# Pairing with a strand in a Thalassospira TNase-like protein

An exposed β-strand offers backbone hydrogen bonds to almost any strand that lines up with it. The chemical problem is to make that pairing specific, with side chains that suit a surface where aromatic and aliphatic groups lie close to lysines and a glutamate. Here that surface belongs to a TNase-like domain-containing protein from Thalassospira, and its partner is a 90-residue minibinder.

Target sequence: MRKKSAKSALGRNPMTAKSYLSTTFAIAIAFWPLGVAAKYEIAVIDGDTVIANGMKIRLLEIDAPEIFHPTCNAERNLGNRAKIKLQGLLHQRQNIQFIFAKGKDRYNRFLAHMIIDGKDVGAILLKEGFALPWYPGSAAWKQRKKTWCQPG

Starting binder: DDDNIEVLDELRIKVEYKNGDGDDVTLQIKIVLFRDGDDIYLRIIIFLIVDDGKDISPVMWIMLYNLNKPEEAEKARKTVETIEDTLDKI

Predicted structure:
């Protein structure tokens, strides 16, 4: 049984578990200068990319319109709205879960589904028109760009 | 600007064990107590890595509780109790 090391790792010396919630021997200096996103350790980069717990994470199975290198103004505008939507989904939530795929992509990002209060964020963004299903290859990429840049 | 965040306490736990299926498991838990303005928060990050010899299946949970709100403080207490119970069983 491994309980001895786990109790030691929790700081369960002769002191009770209640004591580590109310007092401890050390106070760490805050290094999170960011606002609401810093409370969760999550920063939204765009509609399909976040930084969470120091990890850059690409949301699986969706593609959001580009903000930084858009094909057209309509794409950039929808991309900004997708980012704001994702930020709004994070606001005042208590439970956020990431389910990671194996490995990283070619841009050195982790790949994951993001679940907020039991709901897949990717599914929400797809349903509400802020993202499209991601498929590999240049033809699929061009089709997504065409969809975002077509008039009305 | 809302950069009034002050870390009051931090606990980090790393446990490595084998589960009932024989998989290698790494459990990392970070618990941070911090103040932001007039409010006290508890943030819990749980990072679980399961290696079954073929695939690595990571999961991460991020939970944030405003301890000035009684209902959130109670949820925080229950979450910490669940973590303690889990660690005792490992």

All structures and changes in binding described here are computed predictions, not measurements.

In the starting model, the binder's fourth strand pairs with the target's backbone, with binder Pro58, Met60, Ile62 and Leu64 hydrogen-bonded to target Phe100, Phe98, Ile96 and Gln94, respectively. The binder's second and third strands meet target Lys39, Tyr40, Glu41 and Asn53. Each step makes several mutations in the binder and is compared with the incumbent, the best design so far.

## 1. What do Val7Met, Lys30Pro and Ile45Arg do together?

The variant ranks far worse, and the starting design remains the incumbent. No reliable pose emerges, so only the old contacts can guide us. Binder Lys30 forms a salt bridge with target Glu41 and a hydrogen bond with target Asn53, and binder Ile45 rests against both. Proline can make neither polar bond and tends to disrupt strands, making it a plausible but unproven cause.

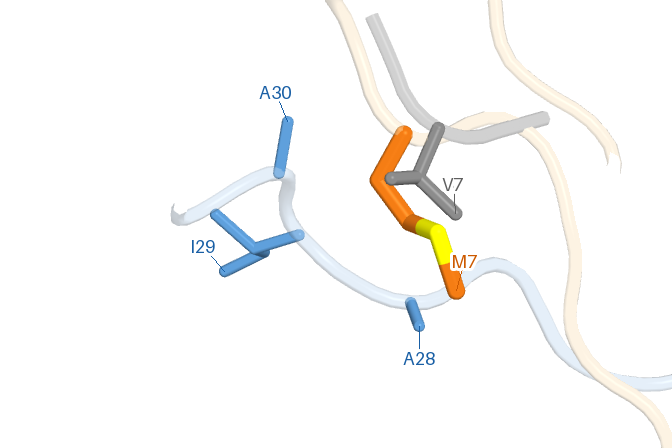
Val7Met, overlaid on the earlier pose near target Ala28, Ile29 and Ala30, with the old side chain gray, the new one orange and target residues blue. These views use one predicted model apiece and draw its polar contacts as dashes; the description keeps to bonds found in a majority of the models.

## 2. How does the binder take Ile5Trp, Met60Ile and Leu87Val?

The combination is predicted to be neutral, so the incumbent stays. In a different pose, binder Ile60 keeps methionine's contacts with target Met55, Phe98 and Phe100 but loses Asn53. Binder Trp5 now reaches target Lys39 and Gln92, and binder Val87 meets target Phe25. These gains may mask a cost at position 60.

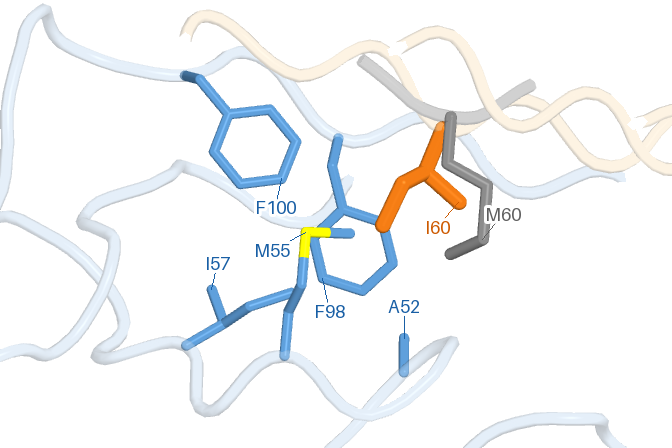
Met60Ile with target Met55, Phe98 and Phe100, the old binder overlaid on the new pose.

## 3. What follows from Tyr17Phe, Ile56Asn and Leu64Gln?

The modelled interaction gets weaker, and the mutations are dropped. Binder positions 17 and 56 have little or no target contact either way. In strand 4, Gln64 keeps the backbone bond to target Gln94 but gives up leucine's packing against target Lys39 and Tyr40. A polar amide probably suits that lysine's hydrocarbon stem and the tyrosine ring less well, though other contacts also change as the pose shifts.

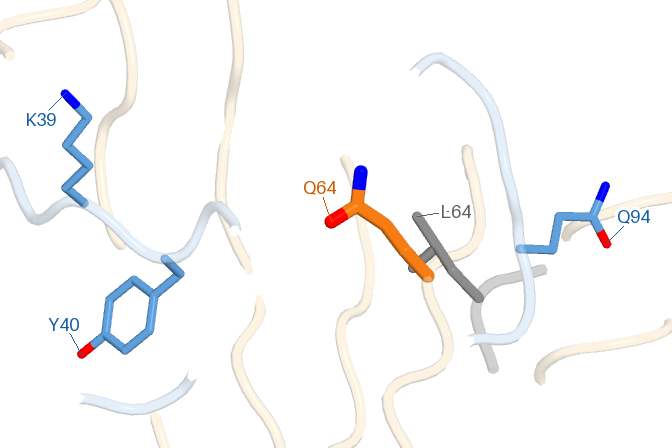
Leu64Gln beside target Lys39, Tyr40 and Gln94.

## 4. Where do Pro58Met, Met60Ile and Ile90Tyr lead?

This design underperforms badly in silico and is set aside. The strand pairing slips by two residues: binder Met58 takes the old place of Met60 opposite target Phe98, and binder Ile60 moves opposite target Ile96. Binder Tyr90 picks up target Leu21. Since Met60Ile also appears in the neutral step 2, the changed register is a likelier explanation than isoleucine alone.

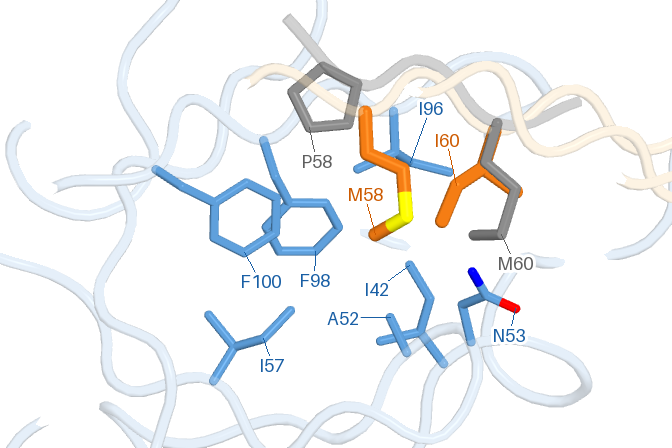
Met60Ile and Pro58Met with target Ile42, Ile96, Phe98 and Phe100, the old binder overlaid on the new pose.

## 5. What is the effect of Val7Thr, Ile45Thr and Asp55Gly?

Predicted binding is essentially unchanged, and the incumbent holds. Binder position 7 still has no lasting target contact. The smaller Thr45 leaves target Glu41 and only grazes Asn53, while binder Gly55 cannot keep aspartate's salt bridge to target Lys102. The contacts do not explain why these losses are tolerated.

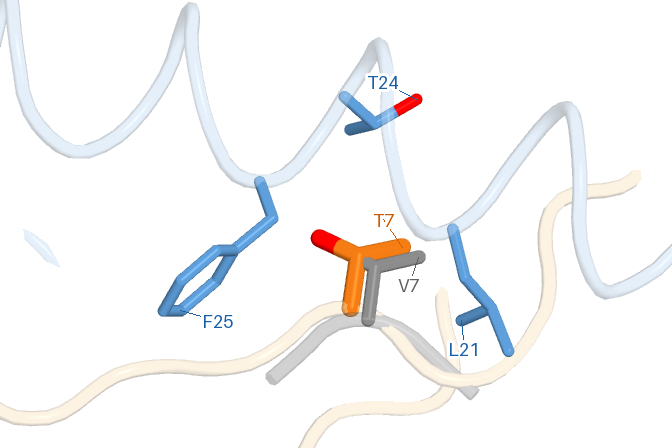
Val7Thr near target Leu21, Thr24 and Phe25, the old binder overlaid on the new pose.

## 6. How do Leu8Glu, Arg43Gln and Glu84Leu fare?

They rank about level with the incumbent and are not kept. Binder Gln43 trades arginine's salt bridge to target Glu41 and hydrogen bond to the Lys39 backbone for a bond to the Tyr40 backbone. The salt bridges of binder Lys30 and Asp36 also go. Binder Glu8 stays clear of the target, but Leu84, on the helix, meets target Tyr20 and Leu21. Nonpolar packing may be offsetting the lost charge pairs.

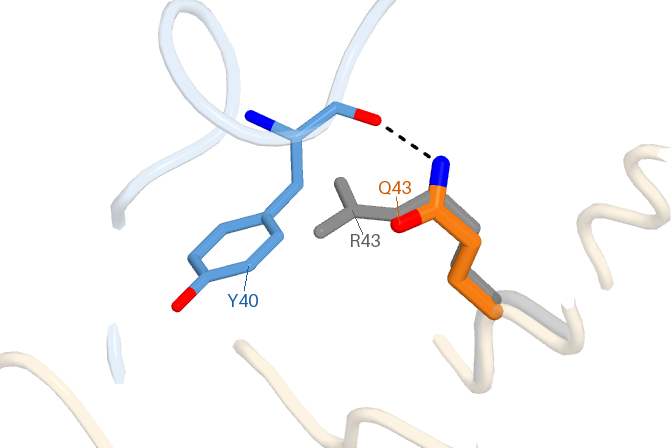
Arg43Gln beside target Tyr40.

## 7. What happens with Val59Gln and Met60Val?

The pair is predicted to be strongly deleterious and is discarded. In a different pose, binder Gln59 loses valine's contact with target Gln97. Binder Val60 still touches target Phe98 and Phe100 but no longer reaches Asn53 or Met55. Valine may be too short to cover this patch, although its effect cannot be separated from its neighbour's.

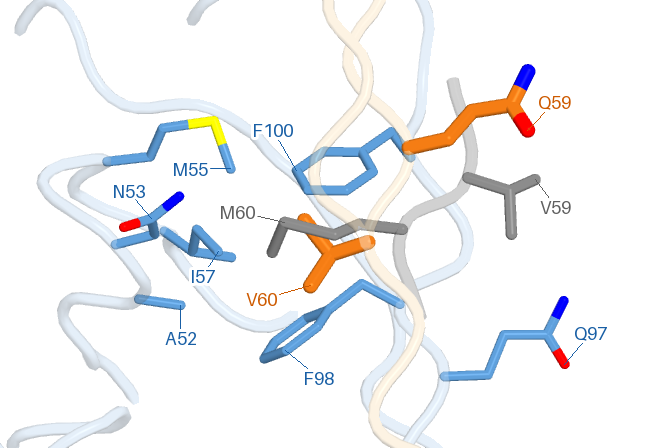
Met60Val and Val59Gln with target Asn53, Met55, Gln97, Phe98 and Phe100.

## 8. What do Pro58Tyr and Val59Ile change?

The variant ranks better and becomes the incumbent, carrying both mutations forward. Their partners are the same as before: binder Tyr58 packs against target Phe100 and bonds to its backbone, and binder Ile59 lies against target Gln97. The pose shifts, and binder Tyr41 loses its hydrogen bond to target Lys39. Larger side chains that favor strands may improve the fit, but neither mutation is tested alone.

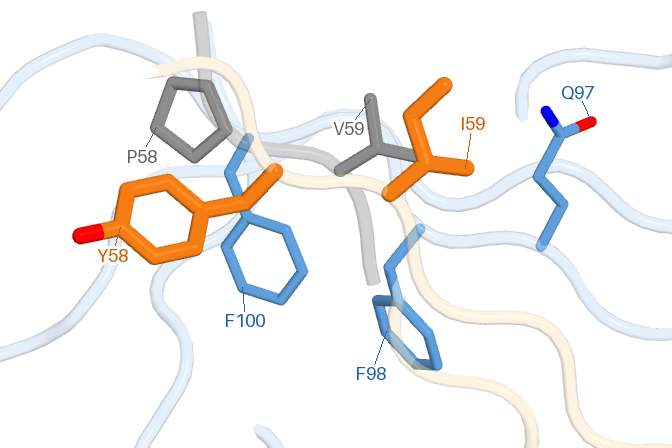
Pro58Tyr and Val59Ile against target Gln97, Phe98 and Phe100.

## 9. What comes of Tyr65Trp and Glu72Ser?

The modelled interaction is neither stronger nor weaker, so the step 8 design stays. Binder Trp65 leans on target Gln94, which tyrosine only brushes, while the short Ser72 on the binder's helix largely withdraws from it. Binder Lys75 also loses a hydrogen bond to that glutamine. The gains and losses there may roughly cancel.

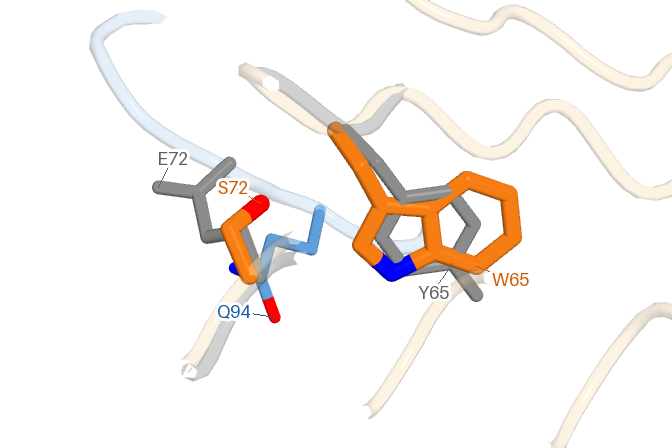
Glu72Ser and Tyr65Trp around target Gln94, the old binder overlaid on the new pose.

## 10. How does the design respond to Glu10Leu and Met63Val?

It underperforms in silico, leaving the incumbent in place. Binder Leu10 loses glutamate's contact with target Phe25, while binder Val63 sits closer to target Asn95 than methionine does. The shifted pose also breaks the Lys30 salt bridge to target Glu41 and the Lys75 hydrogen bond to target Gln94. With changes this scattered, no single cause stands out.

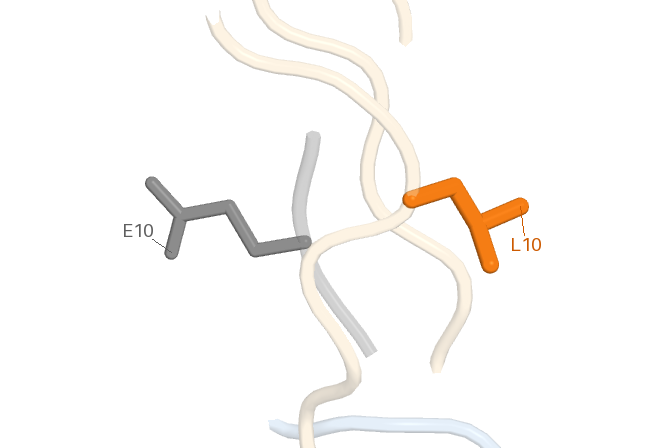
Glu10Leu, with the old binder overlaid on the new pose and no target residue near enough to draw.

## 11. What do Asp1Glu, Ile45His and Asp88Lys bring?

This set ranks worse and is not retained. Binder position 1 stays away from the target, and Lys88 loses aspartate's faint contact with target Lys4. In strand 3, His45 only skims target Tyr40, Glu41 and Asn53, whereas isoleucine packs against the latter two. Looser packing may contribute, but step 5 tolerates a similar loss.

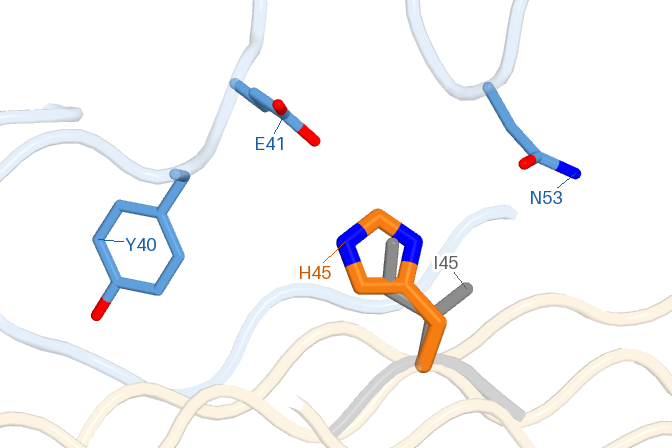
Ile45His near target Tyr40, Glu41 and Asn53, the old binder overlaid on the new pose.

## 12. What about Ile45Met with Asp88Arg?

The prediction is deleterious, and the incumbent is unchanged. Binder Met45 keeps target Asn53 but loses Glu41, and binder Arg88 finds no steady partner. Binder Ile59 also comes away from target Gln97, and Leu64 from target Lys39. Like step 11, this one both replaces Ile45 and reverses the charge at 88, so either could be responsible.

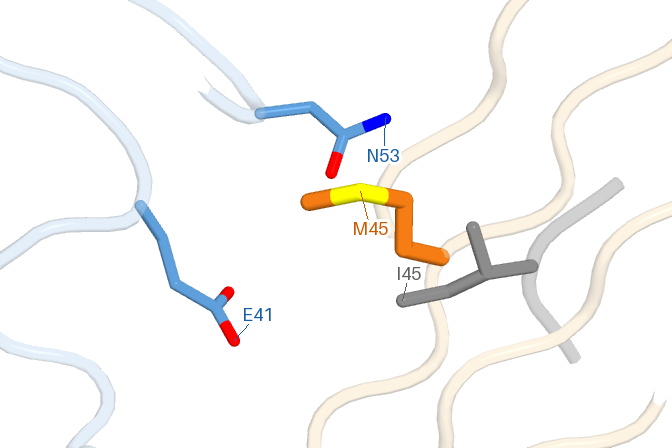
Ile45Met beside target Glu41 and Asn53.

## 13. How do Leu11Ile and Ile45Thr compare with the incumbent?

They weaken the modelled interaction and are left behind. Binder position 11 contacts target Leu21 with either isomer. Binder Thr45 again retreats from target Glu41 and Asn53, and binder Lys75 loses its bond to target Gln94. Ile45Thr is also part of the neutral step 5, so any cost it carries seems to depend on the surrounding sequence.

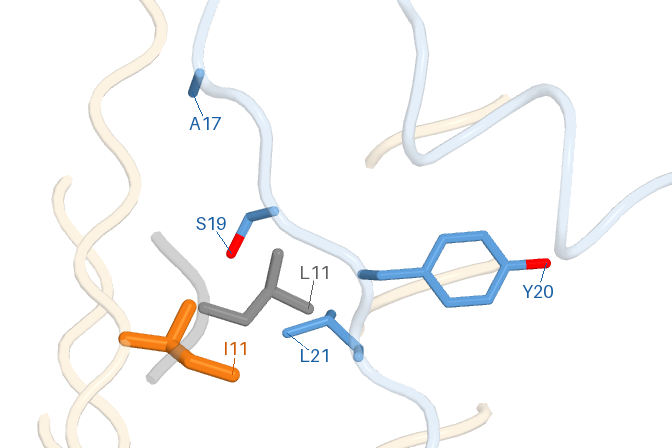
Leu11Ile near target Ala17, Ser19, Tyr20 and Leu21.

## 14. What results from Asp21Asn, Tyr58Arg and Glu72Gln?

The variant outperforms the incumbent in silico and replaces it, with all three mutations kept. Binder Arg58 preserves the backbone bond and packing with target Phe100 and also reaches Phe110. Its long stem and flat, charged tip are chemically suited to aromatic rings. Binder Phe47 gains contact with target Phe100, although Lys75 loses its bond to target Gln94.

Binder Gln72 still touches target Gln94, and Asn21 remains off the interface. All three mutations make the binder's charge more positive, so arginine's reach is only one possible explanation.

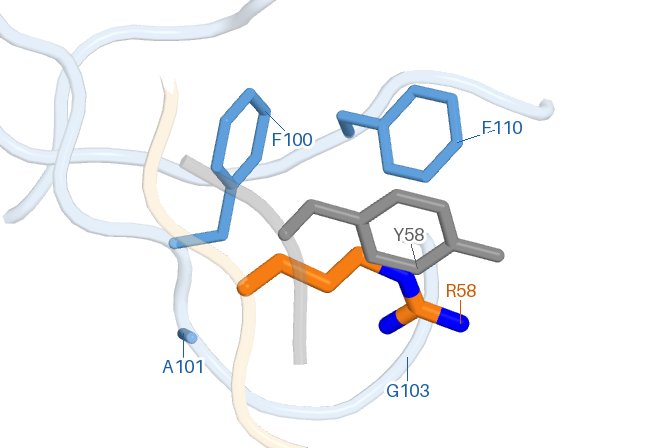
Tyr58Arg with target Phe100, Ala101, Gly103 and Phe110.

## 15. Do Asp9Phe, Gln28Lys and Tyr65Phe alter the ranking?

Not appreciably: they are predicted to be neutral, and the step 14 design stays. Binder positions 9 and 28 lack steady target contacts before and after. Position 65 just brushes target Gln94 with or without its hydroxyl, which fits a peripheral role.

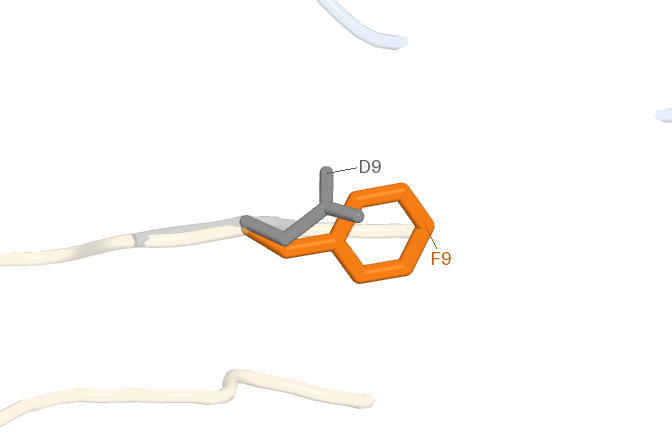
Asp9Phe, with the old binder overlaid on the new pose and no target residue within drawing range.

## 16. What is the outcome of Leu33Asp, Phe47His and Leu64Ala?

The modelled interaction gets much weaker, so none is adopted. Binder His47 keeps target Met55 but loses Phe100. Binder Ala64 retains its backbone bond yet cannot reach target Lys39 or Tyr40, and binder Ile62 loses Tyr40 too. Binder Asp33 gains a hydrogen bond to the backbone of target Thr16, apparently too little to repay the thinner nonpolar packing at both ends of the paired strand.

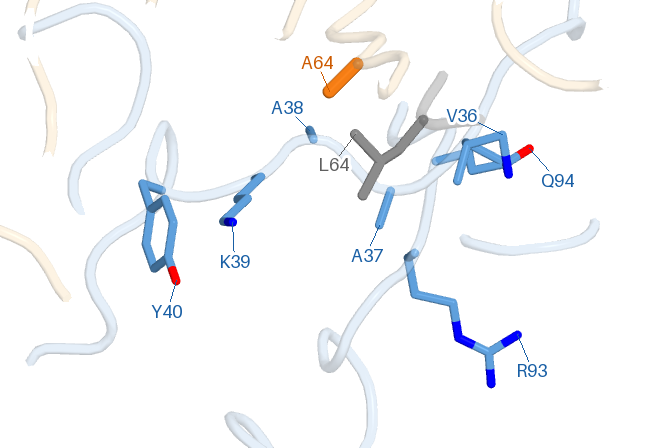
Leu64Ala near target Lys39, Tyr40, Arg93 and Gln94.

## 17. How do Asp55Glu, Arg58Trp and Leu64Phe perform?

They rank far below the incumbent, which stays. Binder Trp58 keeps arginine's partners, target Phe100 and Phe110. Binder Glu55 loses the salt bridge to target Lys102, though step 5 tolerates that loss. Binder Phe64 meets target Arg93 instead of Lys39 and Tyr40, and binder Arg43, Ile45 and Phe47 each lose a contact. With steps 3 and 16, this suggests that position 64 depends on leucine's shape as well as its nonpolar character.

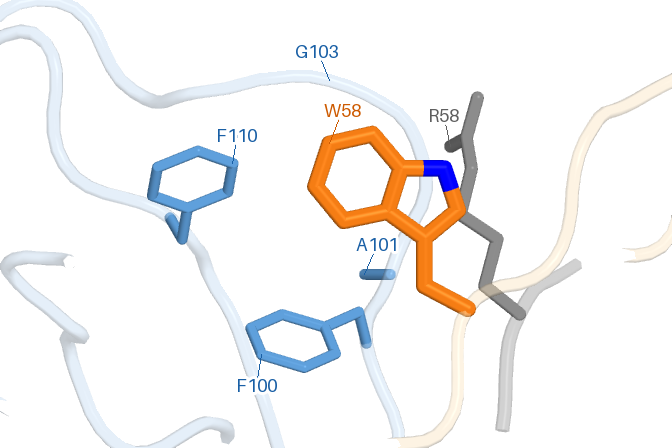
Arg58Trp with target Phe100, Ala101, Gly103 and Phe110.

## 18. What do Ile13Arg and Asp36Tyr do?

The pair is predicted to be deleterious and is not carried forward. In a different pose, binder Arg13 gains a contact with target Phe31, while Tyr36 loses aspartate's packing and salt bridge with target Lys39. Those contacts also vanish in the neutral step 6, so their loss alone may not explain the result.

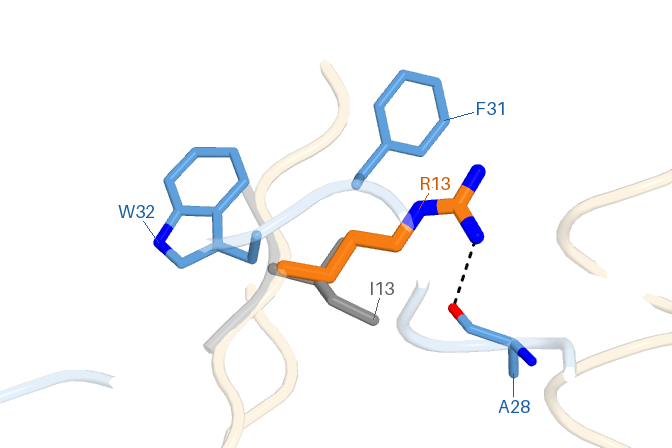
Ile13Arg near target Ala28, Phe31 and Trp32, the old binder overlaid on the new pose.

## What this target wants from a binder

The best design comes from step 14. It differs from the start by Asp21Asn, Pro58Arg, Val59Ile and Glu72Gln, ranks far better, and has a confidently predicted interface.

Final binder: DDDNIEVLDELRIKVEYKNGNGDDVTLQIKIVLFRDGDDIYLRIIIFLIVDDGKDISRIMWIMLYNLNKPEQAEKARKTVETIEDTLDKI

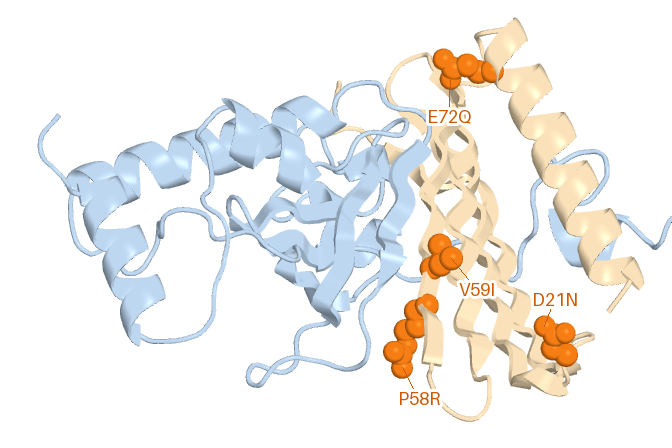
The final complex, with the target pale blue, the binder pale orange and side chains that differ from the start as orange spheres.

The predictions favor keeping the binder's fourth strand in register along target Gln94 to Phe100. At binder position 58 they favor a large side chain against target Phe100, with arginine, which also reaches Phe110, in the best design. Beside it, they favor isoleucine at 59 against target Gln97 and a long, nonpolar Met60 across target Met55, Phe98 and Phe100. Binder Ile62 and Leu64 supply aliphatic packing on target Tyr40, and the aromatic Phe47 covers target Met55 and Phe100.

Around this core, the favored design keeps Ile45 against target Glu41 and Asn53. It also pairs binder Lys30 and Arg43 with target Glu41, binder Asp36 with target Lys39, and binder Asp55 with target Lys102. Each of these salt bridges is lost in some neutral variant, so none appears indispensable.

The predictions argue against slipping the register, putting proline at 30, shortening Met60 to valine, or making position 64 polar, tiny or aromatic. Because mutations always arrive in groups, these preferences are inferences from combinations.